Scientist: A phenylalanine sits in a loop beside a patch of helical hydrophobic residues, ringed by charges. That is our site on the archaeal UPF0201 protein C4K48_12095, and the binder is a 76-residue helical miniprotein.

The target, possibly one domain of the protein: MEITIRCPVHPTEDTERVKKAVETHLGDIPLGIVKHDQILEMTSTDTDRDRLSLVKQAIHEKRILAAVRTRLLKNFNDLEYTTSIHLDKQAAFVGKFRLIDNDDENPPLGSIEIHLLFTSVPLFREFLDWFCPRTKDGKVIS

The starting binder: MSIEDIKELKKYFEDIYEKYKKYILGSSDLKKLHENIIRIIERLIAEGKVDPDLVALLMDYIETFLDKLEEAIRRN

Colleague: That is the target's Phe76, alongside Leu73, Val121, Phe124 and Leu128. The binder faces this site with its second and third helices. Every structure and binding effect we discuss is computed, not measured.

Scientist: What does Ser28Glu + Asn36Val + Arg39Tyr do to the binder?

Colleague: It scores below the start, our first baseline. Ser28 loses its hydrogen bond to the target's Asp103, Asn36 its bonds to the backbone of Leu73 and Lys74, and Arg39 its salt bridge to Asp78. The binder docks differently, with Val36 and Tyr39 near the target's Gln90. Those polar contacts may help set the original orientation.

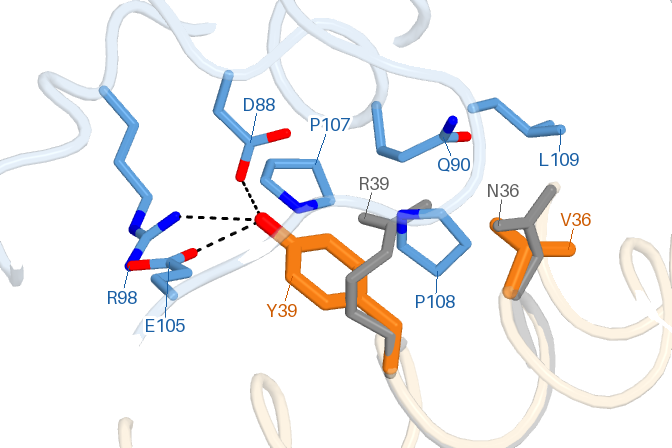
Arg39Tyr and Asn36Val in the new pose near Asp88, Gln90 and Arg98, with old side chains gray, new ones orange and target residues blue. Each close-up shows one of several predicted models, with close polar atoms joined by dashes; the description keeps to bonds found in a majority of the models.

Scientist: And Tyr61Pro?

Colleague: Predicted binding diminishes sharply. Tyr61 rests against the target's Leu73 and hydrogen-bonds to its backbone, whereas the variant has no reliable placement. Proline can make no such bond and probably distorts the third helix too.

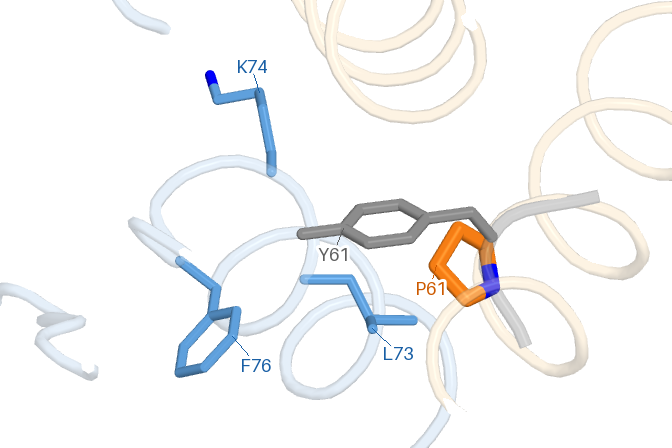
Tyr61Pro overlaid on the earlier pose, with the target's Leu73, Lys74 and Phe76.

Scientist: How does Lys32Leu fare?

Colleague: It scores below the baseline. Both side chains lie against the target's Lys74, so the contacts don't explain the drop. This position in the second helix may suit a long side chain with a water-friendly tip.

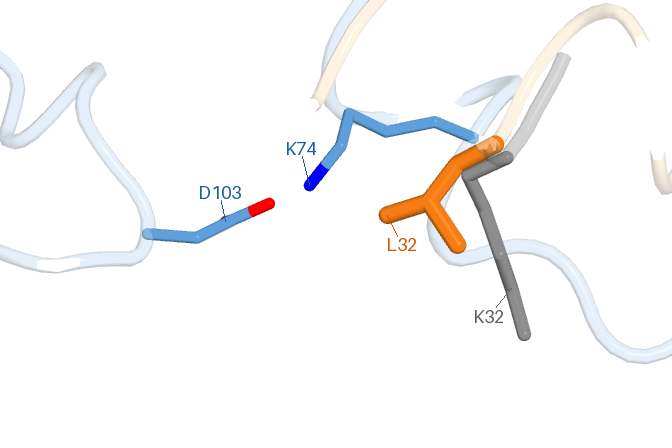
Lys32Leu beside the target's Lys74 and Asp103.

Scientist: What about Ser28Asn + Ala56Gly + Thr64Glu?

Colleague: That is predicted to destabilize the complex severely, leaving its arrangement uncertain. In the baseline, Ser28 bonds to the target's Asp103, Ala56 touches Arg125, and Thr64 meets Thr70 and Leu73. A larger, charged glutamate could be awkward beside that leucine, but the three changes can't be separated.

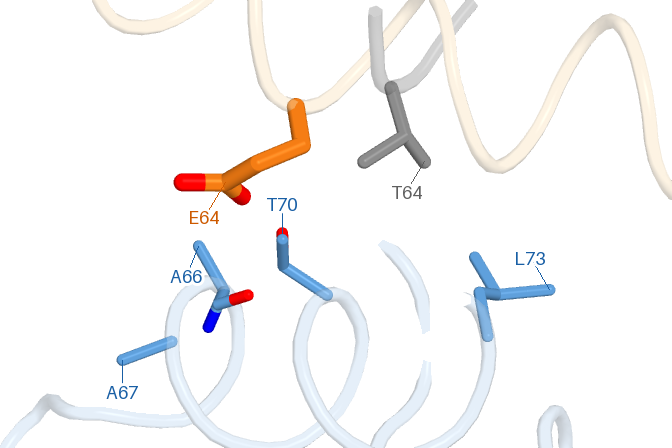
Thr64Glu with the target's Ala66, Ala67, Thr70 and Leu73.

Scientist: Suppose the change is Leu57Glu.

Colleague: The variant scores far below the baseline. Leu57, in the third helix, nestles among the target's Phe76, Val121, Phe124 and Arg125. With glutamate, no dependable binding mode emerges. Stripping water from a carboxylate in such an oily pocket probably costs more than the nearby arginine repays.

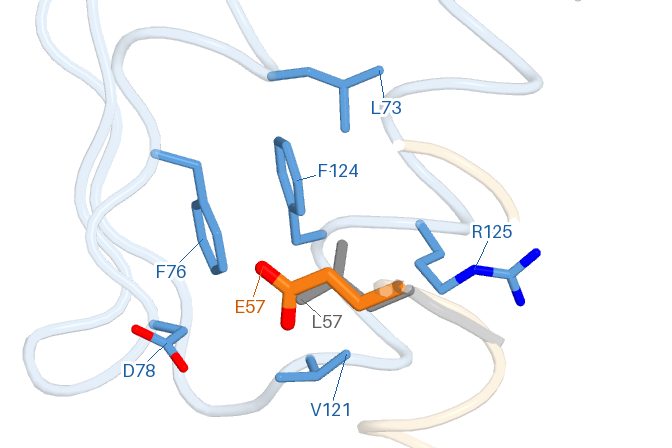
Leu57Glu overlaid on the earlier pose, among the target's Phe76, Val121, Phe124 and Arg125.

Scientist: And Leu33Lys + Asn36Ser + Leu57Ile?

Colleague: It is predicted to diminish binding greatly, and the docking is unresolved. Lysine replaces a leucine that leans on the target's Lys74, which could bring like charges together. Serine may be too short for Asn36's backbone bonds, and isoleucine branches differently from leucine. Any of these could be responsible.

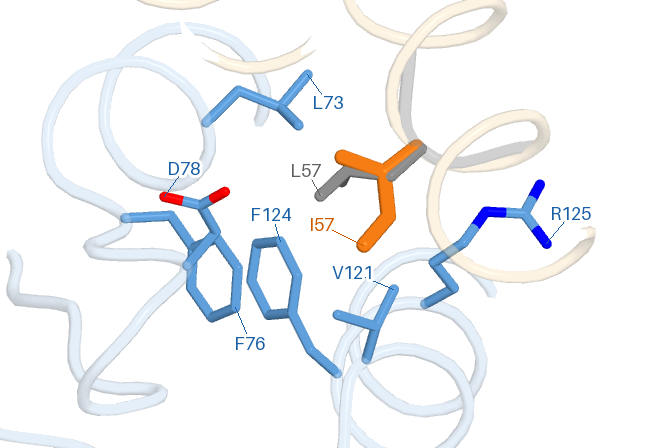
Leu57Ile overlaid on the earlier pose, near the target's Phe76, Val121 and Phe124.

Scientist: What happens with Thr64Ala?

Colleague: It is predicted to boost binding and becomes the baseline. Threonine presses on the target's Thr70 and Leu73, while alanine only grazes them. The binder's Leu33 now reaches Leu73, although other contacts go, including Tyr61's backbone hydrogen bond. Perhaps a smaller side chain that favors helices lets the binder settle more comfortably.

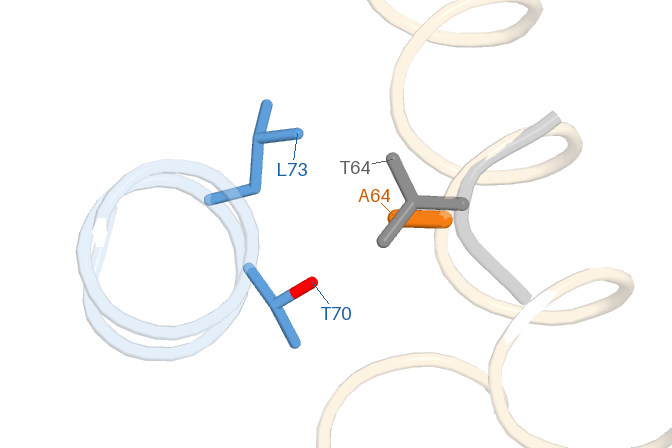
Thr64Ala opposite the target's Thr70 and Leu73.

Scientist: On that baseline, how does Arg43Leu + Tyr61Phe + Glu63Asp do?

Colleague: It scores far lower. Arg43 and Glu63 give up salt bridges to the target's Asp78 and Arg134, and Phe61 doesn't keep tyrosine's hold on Leu73. The binder adopts another orientation, with Leu43 against the target's Lys96 and Arg98. Losing charge pairs on both helices plausibly unmoors it.

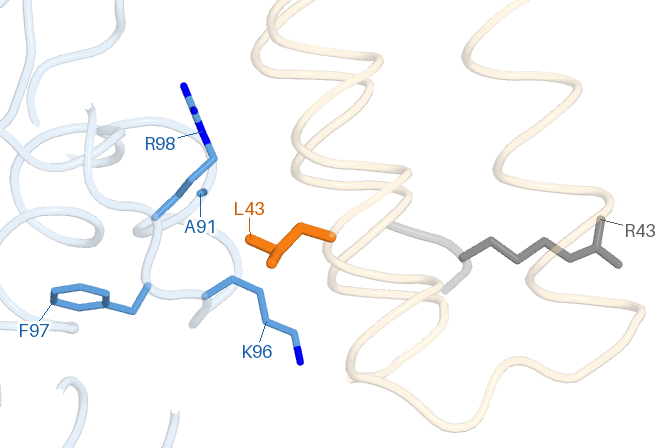
Arg43Leu in the new pose, near the target's Lys96, Phe97 and Arg98.

Scientist: What is the prediction for Asn36Glu + Ala56Val + Leu57His?

Colleague: A strongly destabilized complex, with no trustworthy geometry. Glutamate cannot donate hydrogen bonds to the target's backbone as Asn36 can, valine adds bulk beside its Arg125, and histidine brings polarity to its Phe76 pocket. That fits a preference for leucine at 57, though it doesn't isolate one.

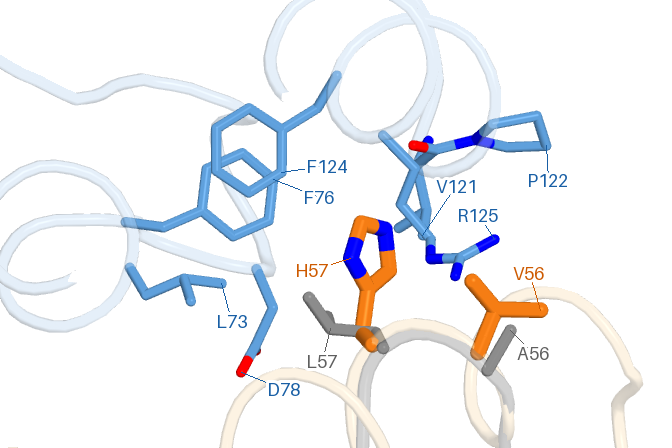
Leu57His and Ala56Val overlaid on the earlier pose, near the target's Phe76, Val121, Phe124 and Arg125.

Scientist: And Asp53Gly?

Colleague: It is predicted to diminish binding. Asp53, early in the third helix, lies against the target's Pro122. Glycine loses that contact and merely brushes Val121 and Arg125. Its flexibility might also loosen the helix.

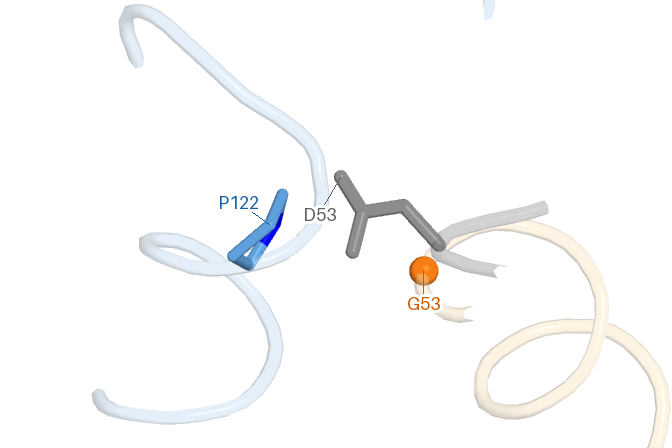
Asp53Gly next to the target's Pro122.

Scientist: Where does Lys32Gln + Arg43Lys + Ala56Glu land?

Colleague: Far below the baseline. Glu56 gains a salt bridge to the target's Arg125, but Gln32 lets go of Lys74 and Lys43 lets go of Asp78. The binder shifts, bringing its first helix into contact. Keeping the positive charge at 43 doesn't preserve that bridge here, perhaps because arginine's reach and forked tip matter.

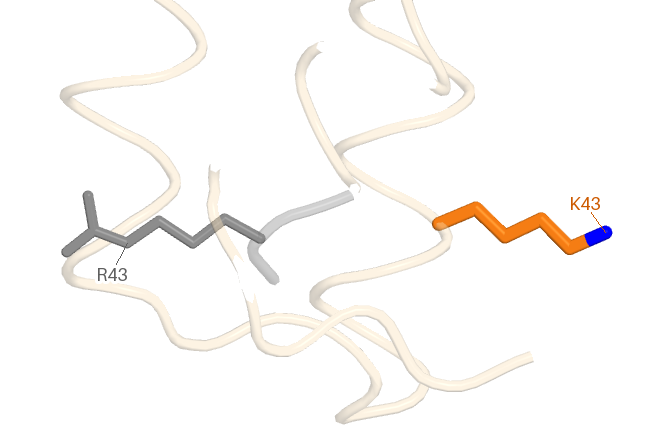
Arg43Lys in the new pose, with no target residue near enough to draw.

Scientist: How about Tyr12Lys + Asp53Gly + Asp60Leu?

Colleague: This variant scores above the baseline and takes its place. Asp60 forms salt bridges with the target's Arg69 and Arg125. Leu60 trades them for packing against Phe124, Leu128 and Arg125, while still touching Leu73. Position 12, in the first helix, makes no lasting contact either way, and Gly53 scores lower when introduced alone. Extra hydrophobic burial is thus a reasonable explanation, but the gain belongs to the combination.

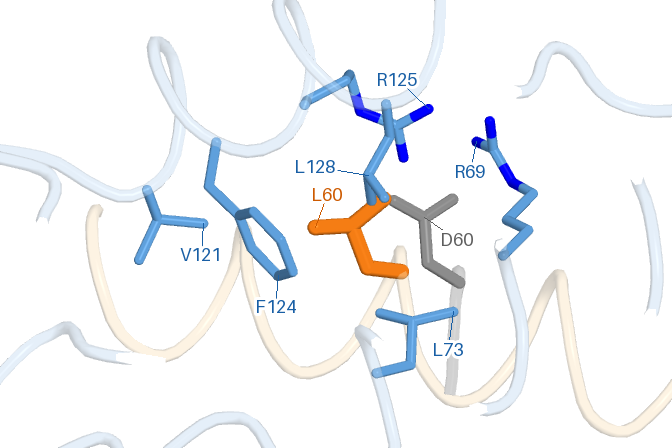
Asp60Leu among the target's Arg69, Leu73, Phe124, Arg125 and Leu128.

Scientist: What does Ala56Gly do from there?

Colleague: Predicted binding is essentially unchanged, so the baseline stays. Ala56 now rests on the target's Val121, which glycine only skims, and the binder's Glu63 loses its bridges to Arg69 and Arg134. Those contacts appear dispensable in this setting.

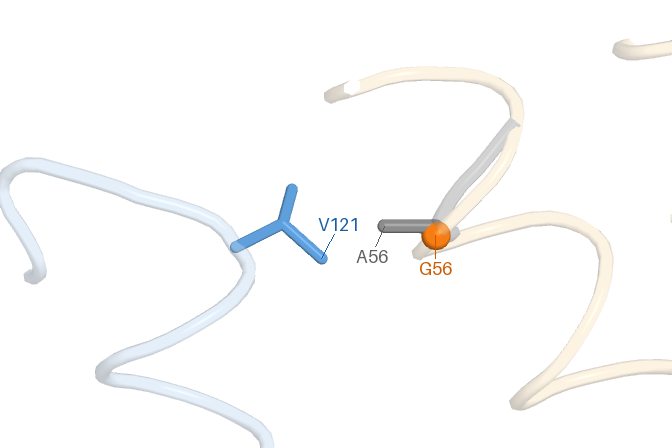
Ala56Gly beside the target's Val121.

Scientist: And Ser28Gln?

Colleague: It scores level with the baseline and isn't kept. Ser28 has already lost its hydrogen bond to the target's Asp103, and both serine and glutamine make only glancing contact with Asp103 and Lys74. There seems to be little to disturb.

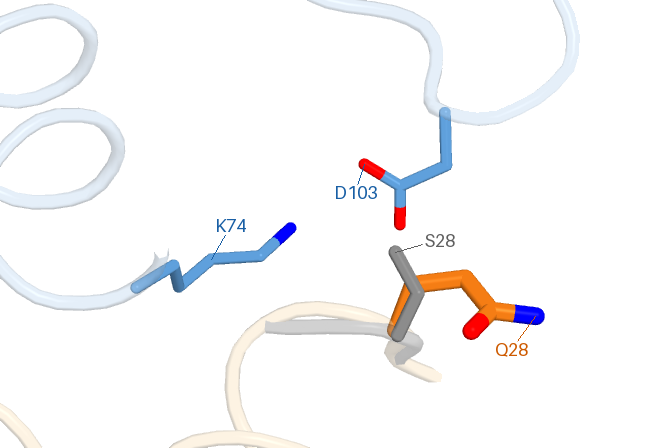
Ser28Gln near the target's Lys74 and Asp103.

Scientist: What comes of Ile40Leu + Glu47Gly + Leu60Asp?

Colleague: Predicted binding holds about steady, and so does the baseline. Position 40 hardly reaches the target's Asp78 in either form, and 47 has no persistent partner. Asp60 recovers its bridges to the target's Arg69 and Arg125, and the binder's Ser28 bonds to Asp103 again. This tempers the case for Leu60, since salt bridges may serve about as well as hydrophobic packing.

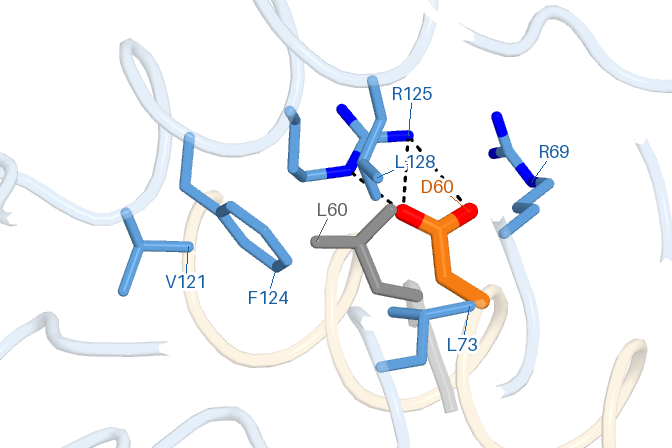
Leu60Asp with the target's Arg69, Leu73, Phe124, Arg125 and Leu128.

Scientist: And Leu44Ile + Leu60Asp + Ala64Thr?

Colleague: That is predicted to destabilize the complex, so it is set aside. Position 44 stays clear of the target. Asp60 again pairs with the target's Arg69 and Arg125, though without touching Leu73, and Thr64 once more presses on Thr70 and Leu73. Because the previous variant tolerates Asp60, and alanine alone scores above threonine at 64, Thr64 is the likeliest cause.

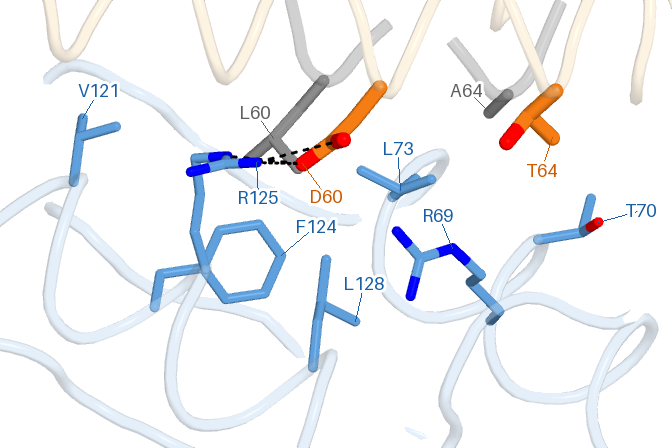
Leu60Asp and Ala64Thr facing the target's Arg69, Thr70, Leu73 and Arg125.

Scientist: Which design is best overall?

Colleague: The one carrying Tyr12Lys + Asp53Gly + Asp60Leu + Thr64Ala. It scores far above the start, and its interface is predicted with confidence.

Its sequence: MSIEDIKELKKKFEDIYEKYKKYILGSSDLKKLHENIIRIIERLIAEGKVDPGLVALLMLYIEAFLDKLEEAIRRN

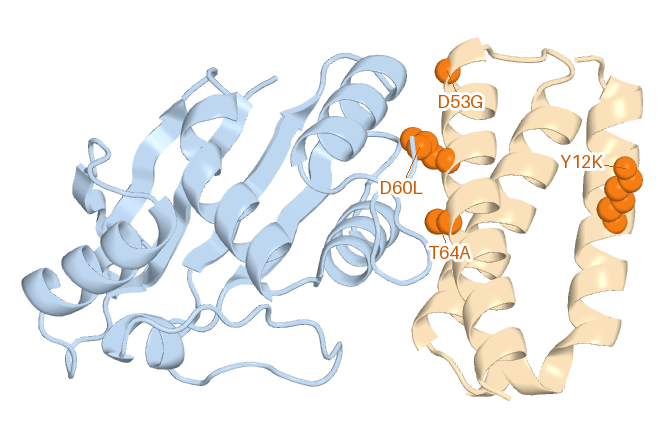
The whole final complex, with the target pale blue, the binder pale orange and side chains that differ from the start as orange spheres.

Scientist: So what does this target want from a binder?

Colleague: The predictions favor a hydrophobic center on the third helix, with leucine at 57 against the target's Phe76 and Val121, and tyrosine at 61 against Leu73. Position 60 can take leucine to cover Phe124 and Leu128, or aspartate to pair with the arginines. At 64, small alanine is preferred to threonine.

Around that center, the best design matches charges. Its Arg39 and Arg43 pair with the target's Asp78, and its Asp29 with the target's Lys74, where the binder's Lys32 also rests. Farther along, the binder's Glu63 and Asp67 meet the target's Arg134, and its Glu70 and Arg74 meet the target's Lys136 and Asp137, though only Glu63 among these is ever varied.

The predictions argue against a buried charge at 57, proline at 61, leucine at 32 and glycine at 53 on its own. Replacing Asn36, Arg39 or Arg43 also looks risky, although that evidence comes only from combined changes.